# Fitting a minibinder to a charged GAF domain surface

How does a small helical protein grip a surface that mixes several arginines with a tyrosine ring? Charged and polar groups need partners to replace the water they give up, while rings and hydrocarbon stems need close packing. Our target, a GAF domain-containing protein from Bacillales, poses this problem to a 90-residue minibinder.

Target sequence: MKNQPIYNYQREMDKLRTRFHFDFVSMALVQPAEDRFVLTWQYASGNINERYKRIVLHSGKGIAGMVFKTGKPMLIPNVNADIESRDLYNYPIIVAEQLKSLGAIPLWEGTRVMGVLLVGYRKENMLDHKAFASFQEGIGTEFGAFYAKEVSRP

Starting binder: SREEHLKPTDKLLSYWEKNYSPEVVDRYFAAFNGAGADIYDILLALLKDPNPTPEEIRDWIDRIVEAGEASREDARQILDDIIRVVRENQ

Folding the sequences together gives this model.
């Protein structure tokens, strides 16, 4: 039933896209698989097809896997300048959604990264350091059931 | 050019989406995404010369198997599909 969750992440993706004028917004969630955890893109707004749904990432792989591993935001203001063509295929979401500028932040549950929020444009240099900082401030400290910033430990 | 590989890539993924069952499409996408930069190397080589040697075919299948974590049967079909879409794009 599509109306069951208290947190409607699809609606939140749509709101973020409209509010910040992103071309693409997506949320990856950590899921158990056999002998490890994987990340899959569970929600998206502005996607140009359904290929994002088939991306499965291990820790340290792809944008979501690197953010999951490090717990640190990632910013790529200019894909064409910052990523070699060969390396694009190590970042399946960039290829699938034809992103040219993007950023991603960890989503925390307690002290664990349990999701990754990615935002982006199909035009270079639209998400620079200033725009990314404004996005992080604008989203605040909470995102649904997650914290969008690392919680300080006592 | 920097983007010459993108059109064949889109054609490949579209071909899979249209022609295989959802289960097969899921496996081929997983192998494709896992193979990463090896896919780029194969695409670029085929764009330069779409007639690979037997040694190249064997080596590329091995790379898709290892990096894409694919069965040899799937890797062979994936490579055949890559070759097909590159040839049709020319």
């Amino acid at each position: 039933m599509k109306n069951q969750p208290i947190y409607n992440y699809q609606r939140e993706m749509d709101k973020l896209r409209t509010r910040f004028h992103f071309d693409f917004v997506s949320m990856a969630l950590v899921q158990p698989a056999e002998d490890r955890f994987v990340l899959t893109w569970q929600y998206a707004s502005g996607n140009i097809n359904e290929r994002y749904k088939r991306i499965v990432l291990h820790s340290g792989k792809g944008i979501a896997g690197m953010v999951f591993k490090t717990g640190k935001p990632m910013l790529i203001p200019n894909v064409n300048a910052d990523i070699e063509s060969r390396d694009l295929y190590n970042y399946p979401i960039i290829v699938a959604e034809q992103l040219k500028s993007l950023g991603a932040i960890p989503l925390w549950e307690g002290t664990r990264v349990m999701g990754v929020l990615l935002v982006g444009y199909r035009k270079e240099n639209m998400l620079d350091h200033k725009a990314f900082a404004s996005f992080q401030e604008g989203i605040g400290t909470e995102f649904g059931a997650f914290y969008a910033k690392e919680v300080s430990r006592p | 050019s920097r983007e010459e590989h993108l059109k064949p890539t889109d054609k490949l993924l579209s071909y899979w989406e249209k022609n295989y069952s959802p289960e097969v499409v899921d496996r081929y996408f997983a192998a494709f995404n896992g193979a990463g930069a090896d896919i780029y190397d194969i695409l670029l080589a085929l764009l330069k010369d779409p007639n690979p040697t037997p040694e190249e075919i064997r080596d590329w299948i091995d790379r898709i198997v290892e990096a894409g974590e694919a069965s040899r049967e799937d890797a062979r079909q994936i490579l055949d599909d890559i070759i097909r879409v590159v040839r049709e794009n020319q």

All structures and effects on binding here are computed predictions, not measurements. Each mutant is made from the best design so far, called the template, and compared with it. Substitutions are always in the binder, and target residues are identified as such.

## 1. His5→Thr and Leu13→Phe

In helix 1, His5 lies against target Tyr89 and hydrogen-bonds to it, while Leu13 rests on target Arg51. Predicted binding favors the mutant over the starting design, and both substitutions are kept.

Thr5 preserves both interactions and adds a backbone hydrogen bond to target Tyr89. Phe13 still meets target Arg51, where a flat ring may suit the planar guanidinium group. Either change could supply the gain.

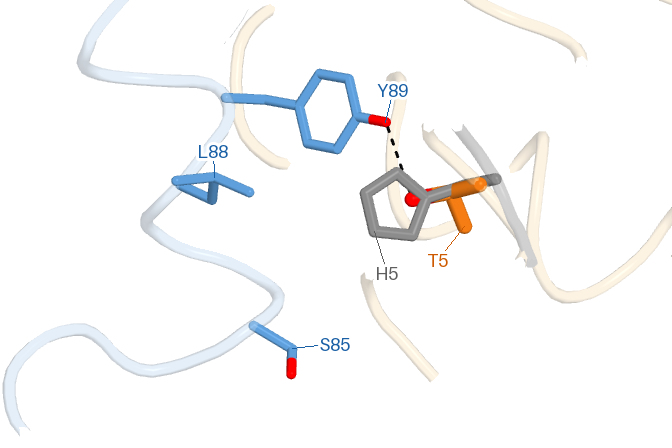
His5→Thr beside target Ser85, Leu88 and Tyr89, with the old side chain gray, the new one orange and target residues blue. Dashes in these pictures mark polar contacts in a single prediction; the description keeps to bonds found in a majority of the models.

## 2. Leu44→Glu and Glu66→Lys

Neither Leu44 in helix 3 nor Glu66 in helix 4 touches the target consistently. The pair strengthens predicted binding and joins the template. The new side chains make no lasting target contact either, so the interface does not explain the gain.

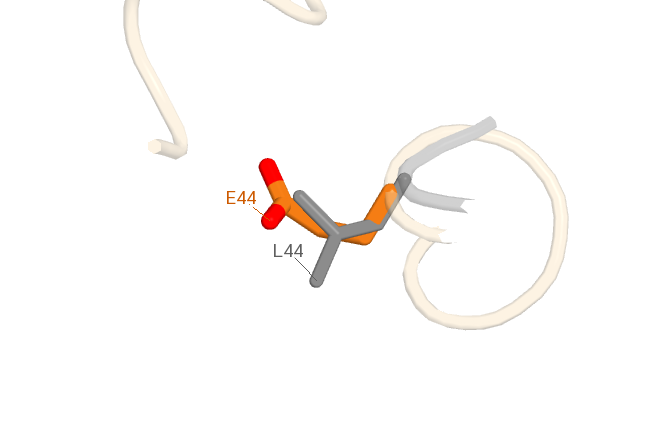
Leu44→Glu, with no target residue near enough to draw.

## 3. Thr9→Ile and Phe29→Tyr

Thr9 in helix 1 touches and hydrogen-bonds to target Tyr89. Phe29 in helix 2 lies across target Arg51, Arg54 and Ile55. This mutant is expected to bind far less tightly and is dropped.

Ile9 keeps the packing but lacks the hydrogen bond, and Tyr29 retains only target Arg54. Other contacts shift too. Removing one hydroxyl or adding the other could each be costly.

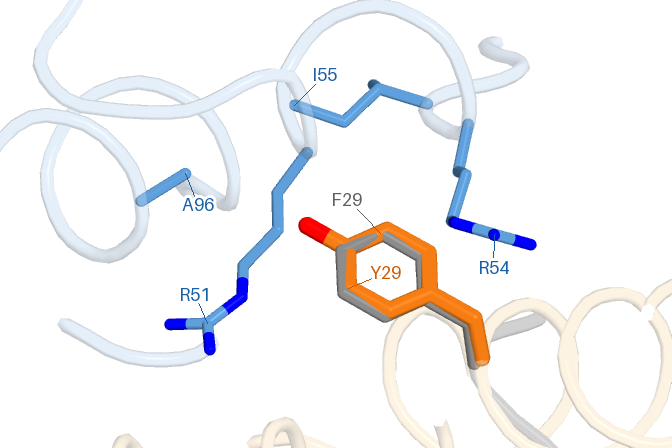
Phe29→Tyr near target Arg51, Arg54 and Ile55.

## 4. Leu6→Met and Thr9→Ser

Leu6 in helix 1 grazes target Leu88, Tyr89 and Val95, and Thr9 holds the same tyrosine. The modelled mutant associates much less readily than the template, which stays.

It cannot be placed reliably on the target. Position 9 may need both threonine's hydroxyl and its methyl, although neither mutant changes it alone.

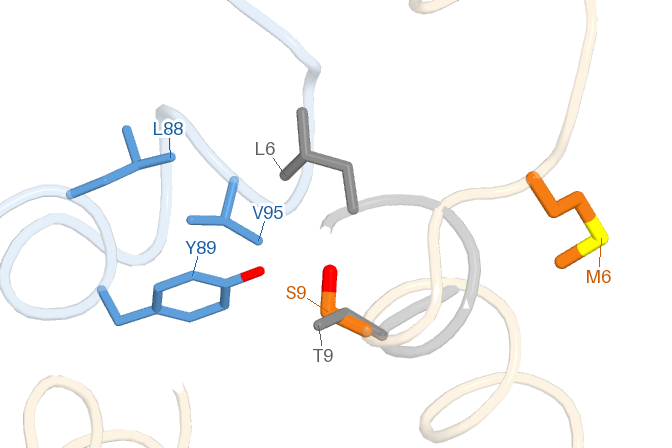
Thr9→Ser and Leu6→Met, overlaid on the template's pose, near target Leu88, Tyr89 and Val95.

## 5. Asp26→Gln and Asp38→Glu

In the template, Asp26 in helix 2 forms a salt bridge with target Arg54, and Asp38 in helix 3 forms one with target Arg86. Predicted affinity falls sharply, and the pair is discarded.

No dependable bound arrangement emerges. Glutamine removes a charge and glutamate moves one outward, so either could upset an ion pair.

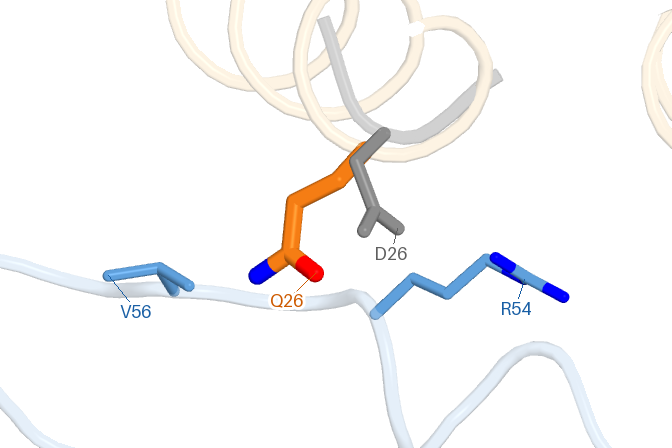
Asp26→Gln near target Arg54 and Val56.

## 6. Phe29→Met and Asn33→Gly

Phe29 covers target Arg51, Arg54 and Ile55, while Asn33, a turn along helix 2, meets target Pro92. For predicted binding, this is a large step backward, and the template stands.

The binder's position becomes uncertain. Plausibly, methionine cannot match the ring's flat face, or glycine gives up packing and loosens the helix.

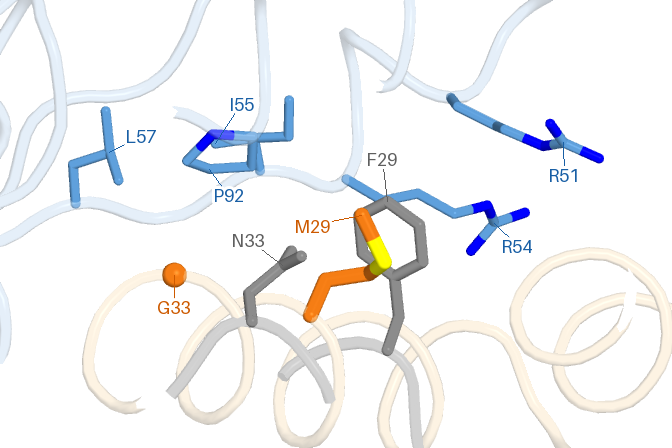
Phe29→Met and Asn33→Gly near target Arg51, Arg54, Ile55 and Pro92.

## 7. Asp26→Phe and Phe29→Arg

Both original residues engage target Arg54, Asp26 by charge and Phe29 by packing. The template holds a wide advantage in computed binding and remains.

The mutant has no trustworthy docking geometry. Removing an acid and adding a positive charge beside the target's arginines probably turns attraction into repulsion.

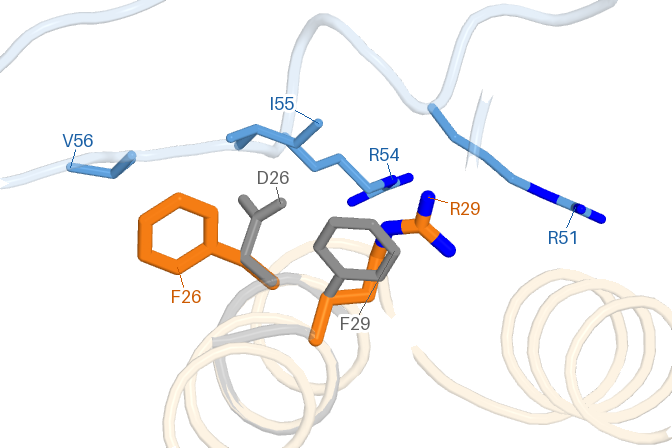
Phe29→Arg and Asp26→Phe, overlaid on the template's pose, near target Arg51, Arg54 and Ile55.

## 8. Arg2→Glu and Ala37→Val

Arg2 in helix 1 hydrogen-bonds to target Ser85 and to the backbone of target Val79 and Ile83. Ala37 in helix 3 touches target Arg86 and makes a backbone hydrogen bond to target Asn90. The substitutions greatly weaken predicted binding and are left behind.

The new contacts are unresolved. Glutamate cannot donate hydrogen bonds to backbone carbonyls as arginine does, and valine may crowd a close approach.

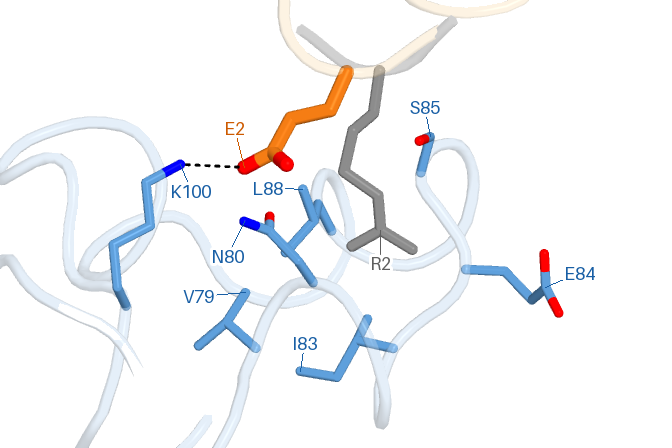
Arg2→Glu near target Val79, Asn80, Ile83 and Ser85.

## 9. Leu43→Tyr

Leu43 in helix 3 sits against target Tyr89. With tyrosine here, the binder is expected to bind much less tightly, so leucine stays.

Tyr43 still touches that residue, while binder Asp38 loses its salt bridge to target Arg86. These contacts hardly explain so large a drop, though the bigger, more polar ring may fit poorly.

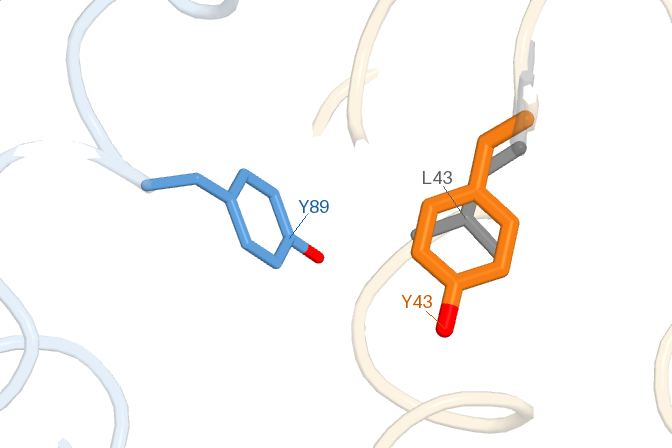
Leu43→Tyr beside target Tyr89.

## 10. Ile39→Val and Asp41→Glu

In helix 3, Ile39 contacts target Tyr89, and Asp41 lies against target Arg86 in a salt bridge. The mutant is predicted to associate far less readily and is set aside.

Val39 no longer reaches the target consistently. Glu41 keeps the bridge without the packing, and binder Asp38 loses its bridge. Even conservative changes of length seem to matter, though their shares cannot be separated.

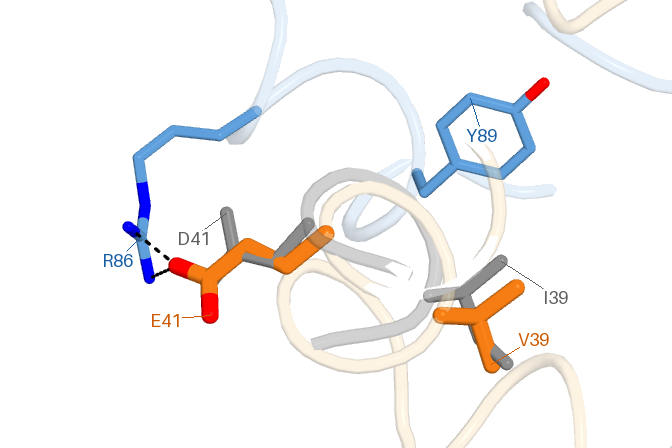
Asp41→Glu and Ile39→Val near target Arg86 and Tyr89.

## 11. Arg2→Met and Ser14→Ala

Arg2 grips the target's backbone, and Ser14, farther along helix 1, hydrogen-bonds to target Arg51. Computed affinity worsens greatly, and neither change is kept.

No convincing complex is predicted. Both new side chains are nonpolar, so lost hydrogen bonds are a likely cause.

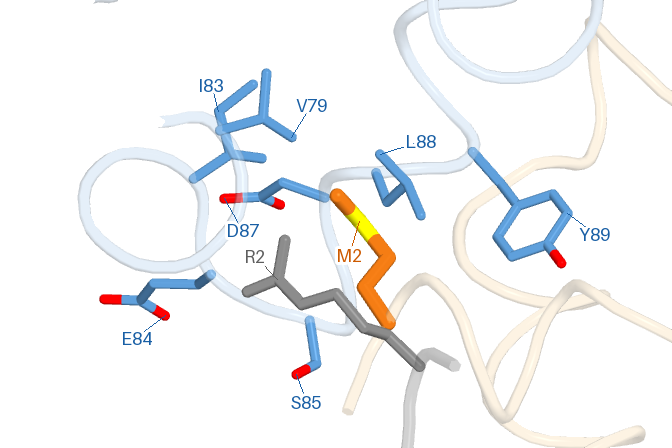
Arg2→Met, overlaid on the template's pose, near target Val79, Ile83 and Ser85.

## 12. Glu3→Gly

Glu3 in helix 1 pairs with target Lys100. In predicted binding, glycine is a major step back, so Glu3 remains.

The binder's placement is unclear. Glycine removes the charged side chain and may also fray the start of the helix.

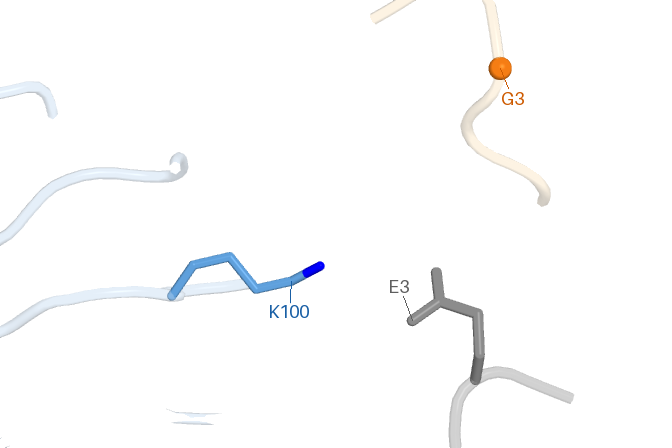
Glu3→Gly, overlaid on the template's pose, near target Lys100.

## 13. Thr5→Ile and Asp10→Gln

Thr5 holds target Tyr89 through packing and hydrogen bonds, and Asp10 in helix 1 forms a salt bridge with target Arg51. Predicted binding is roughly a tie, and the template is retained.

Ile5 keeps the packing and backbone bond, and Gln10 hydrogen-bonds to target Arg51. Binder Arg2 and Leu6 gain contacts, while Asp38 loses its bridge. The missing hydroxyl and ion pairs therefore look replaceable, at least in this combination.

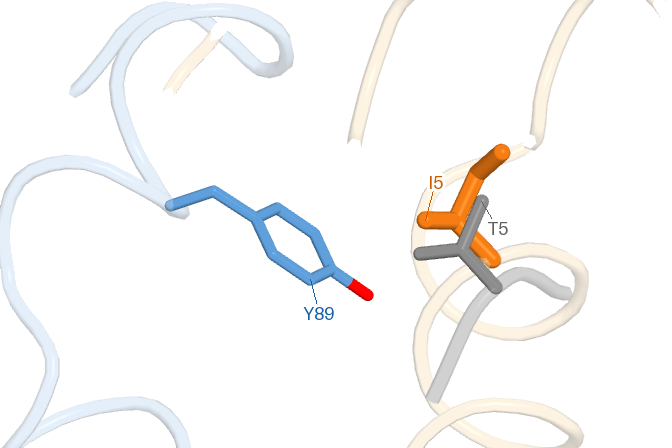
Thr5→Ile beside target Tyr89.

## 14. Pro22→Glu

Pro22 in helix 2 only brushes target Arg54. The substitution strengthens predicted binding and enters the template.

Glu22 forms a salt bridge with that arginine, joining binder Asp26. This lone substitution earns the credit, probably through its added charge pairing.

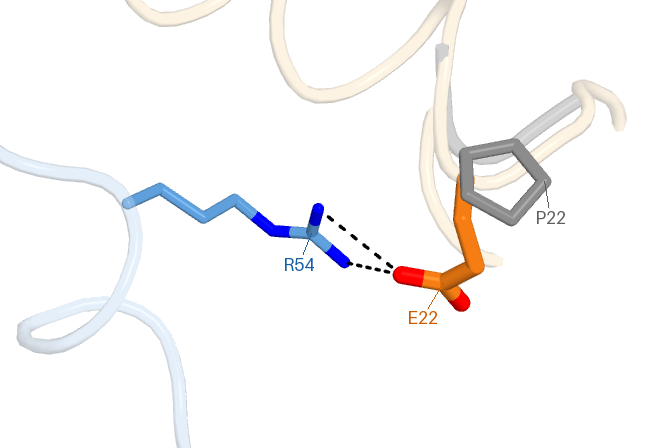
Pro22→Glu beside target Arg54.

## 15. Arg58→Gln and Ile64→Leu

Both residues lie in helix 4 without persistent target contacts. The mutant is expected to bind more tightly and becomes the template.

Neither replacement engages the target steadily, and binder Phe29 loses touch with target Ile55. The contacts leave this gain unexplained.

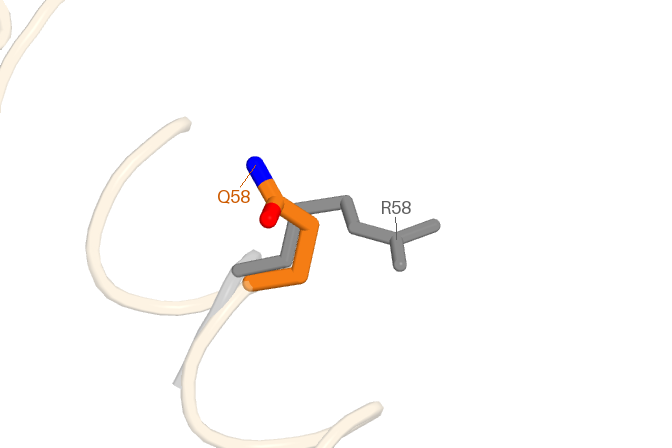
Arg58→Gln, with no target residue within drawing range.

## 16. Glu3→Asp and Tyr40→Ser

Glu3 pairs with target Lys100, while Tyr40 in helix 3 spans target Ser85, Arg86 and Tyr89. The modelled mutant associates far less readily and is not carried forward.

Asp3 scarcely reaches the lysine. Ser40 touches target Arg86 and hydrogen-bonds to its backbone, but loses the other partners. Both side chains may simply be too short.

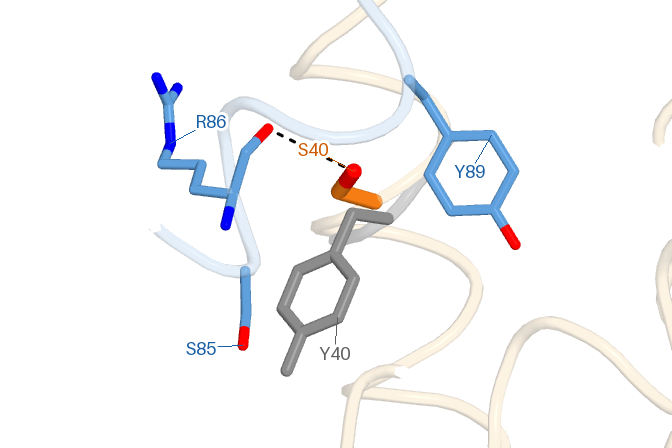
Tyr40→Ser near target Ser85, Arg86 and Tyr89.

## 17. Glu22→Tyr

Glu22 makes a salt bridge with target Arg54. Predicted affinity drops steeply with tyrosine, so glutamate stays.

No reliable binding mode appears. Proline also lacks the bridge yet allows a defined complex, which suggests that tyrosine's bulk adds a penalty of its own.

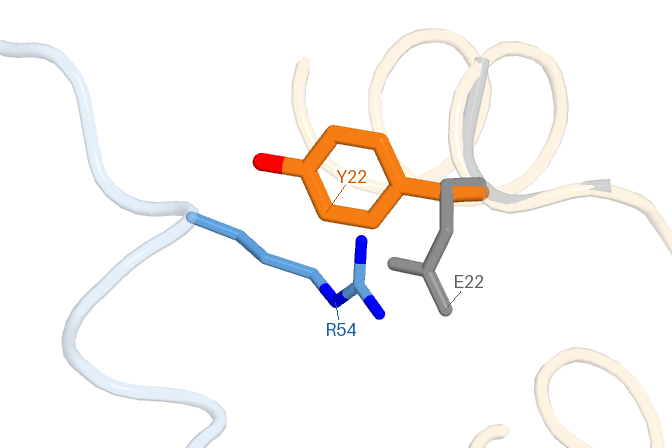
Glu22→Tyr, overlaid on the template's pose, near target Arg54.

## 18. Thr5→Pro and Phe13→Leu

Thr5 hydrogen-bonds to target Tyr89, and Phe13 rests on target Arg51. For computed binding, the pair is a large step backward, and the template is unchanged.

The complex is poorly defined. Leu13 is compatible with the starting interface, so suspicion falls mainly on proline, which lacks a backbone amide hydrogen and can distort a helix.

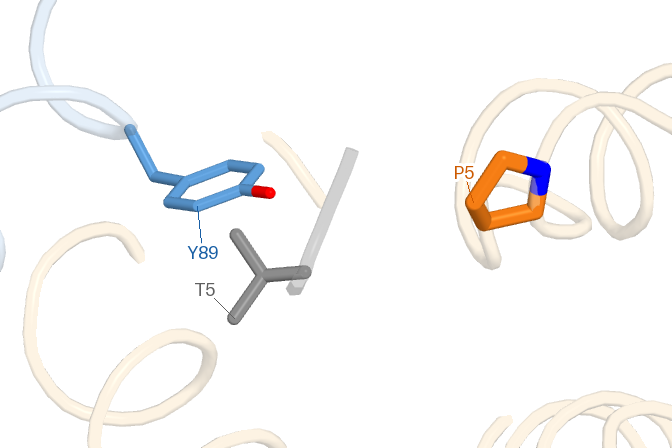
Thr5→Pro, overlaid on the template's pose, near target Tyr89.

## What this target wants from a binder

The best design is mutant 15, predicted to bind far better than the start. It carries His5→Thr, Leu13→Phe, Pro22→Glu, Leu44→Glu, Arg58→Gln, Ile64→Leu and Glu66→Lys.

Final binder: SREETLKPTDKLFSYWEKNYSEEVVDRYFAAFNGAGADIYDILEALLKDPNPTPEEIQDWIDRLVKAGEASREDARQILDDIIRVVRENQ

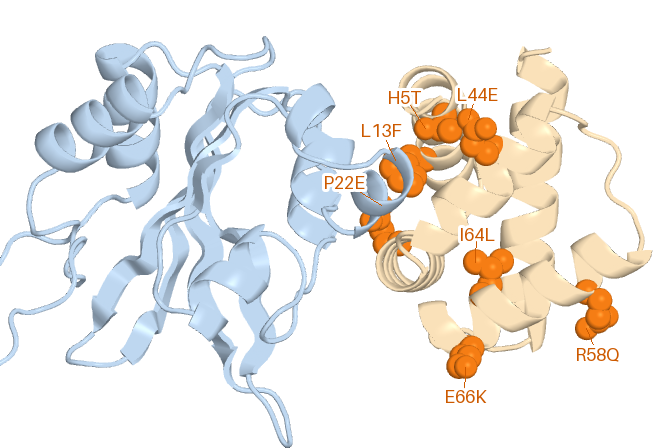
The final complex, with the target pale blue, the binder pale orange and side chains that differ from the start as orange spheres.

The predictions favor a snug enclosure for target Tyr89, with hydrogen bonds from binder Thr5 and Thr9 and packing from Phe32, Ile39, Tyr40 and Leu43. Position 5 also appears to accept isoleucine.

They also favor giving each target arginine both acids and a packing surface. Target Arg51 meets binder Asp10, Glu17, Phe13 and Phe29, plus the hydroxyl of Ser14. Target Arg54 meets binder Glu22, Asp26, Val25 and Phe29, and target Arg86 meets binder Asp38, Asp41, Ala37 and Tyr40. At the start of helix 1, binder Arg2 supplies hydrogen bonds to the target's backbone, and Glu3 has the length to reach target Lys100.

The clearest things to avoid, each predicted to be harmful alone, are glycine at position 3 and tyrosine at 22 or 43. Paired substitutions also argue, less directly, against replacing Arg2, Thr9 or Phe29, shortening Ile39 or Tyr40, or placing proline at 5. Positions outside the interface deserve attention too, since changes there improve predicted binding without adding a contact.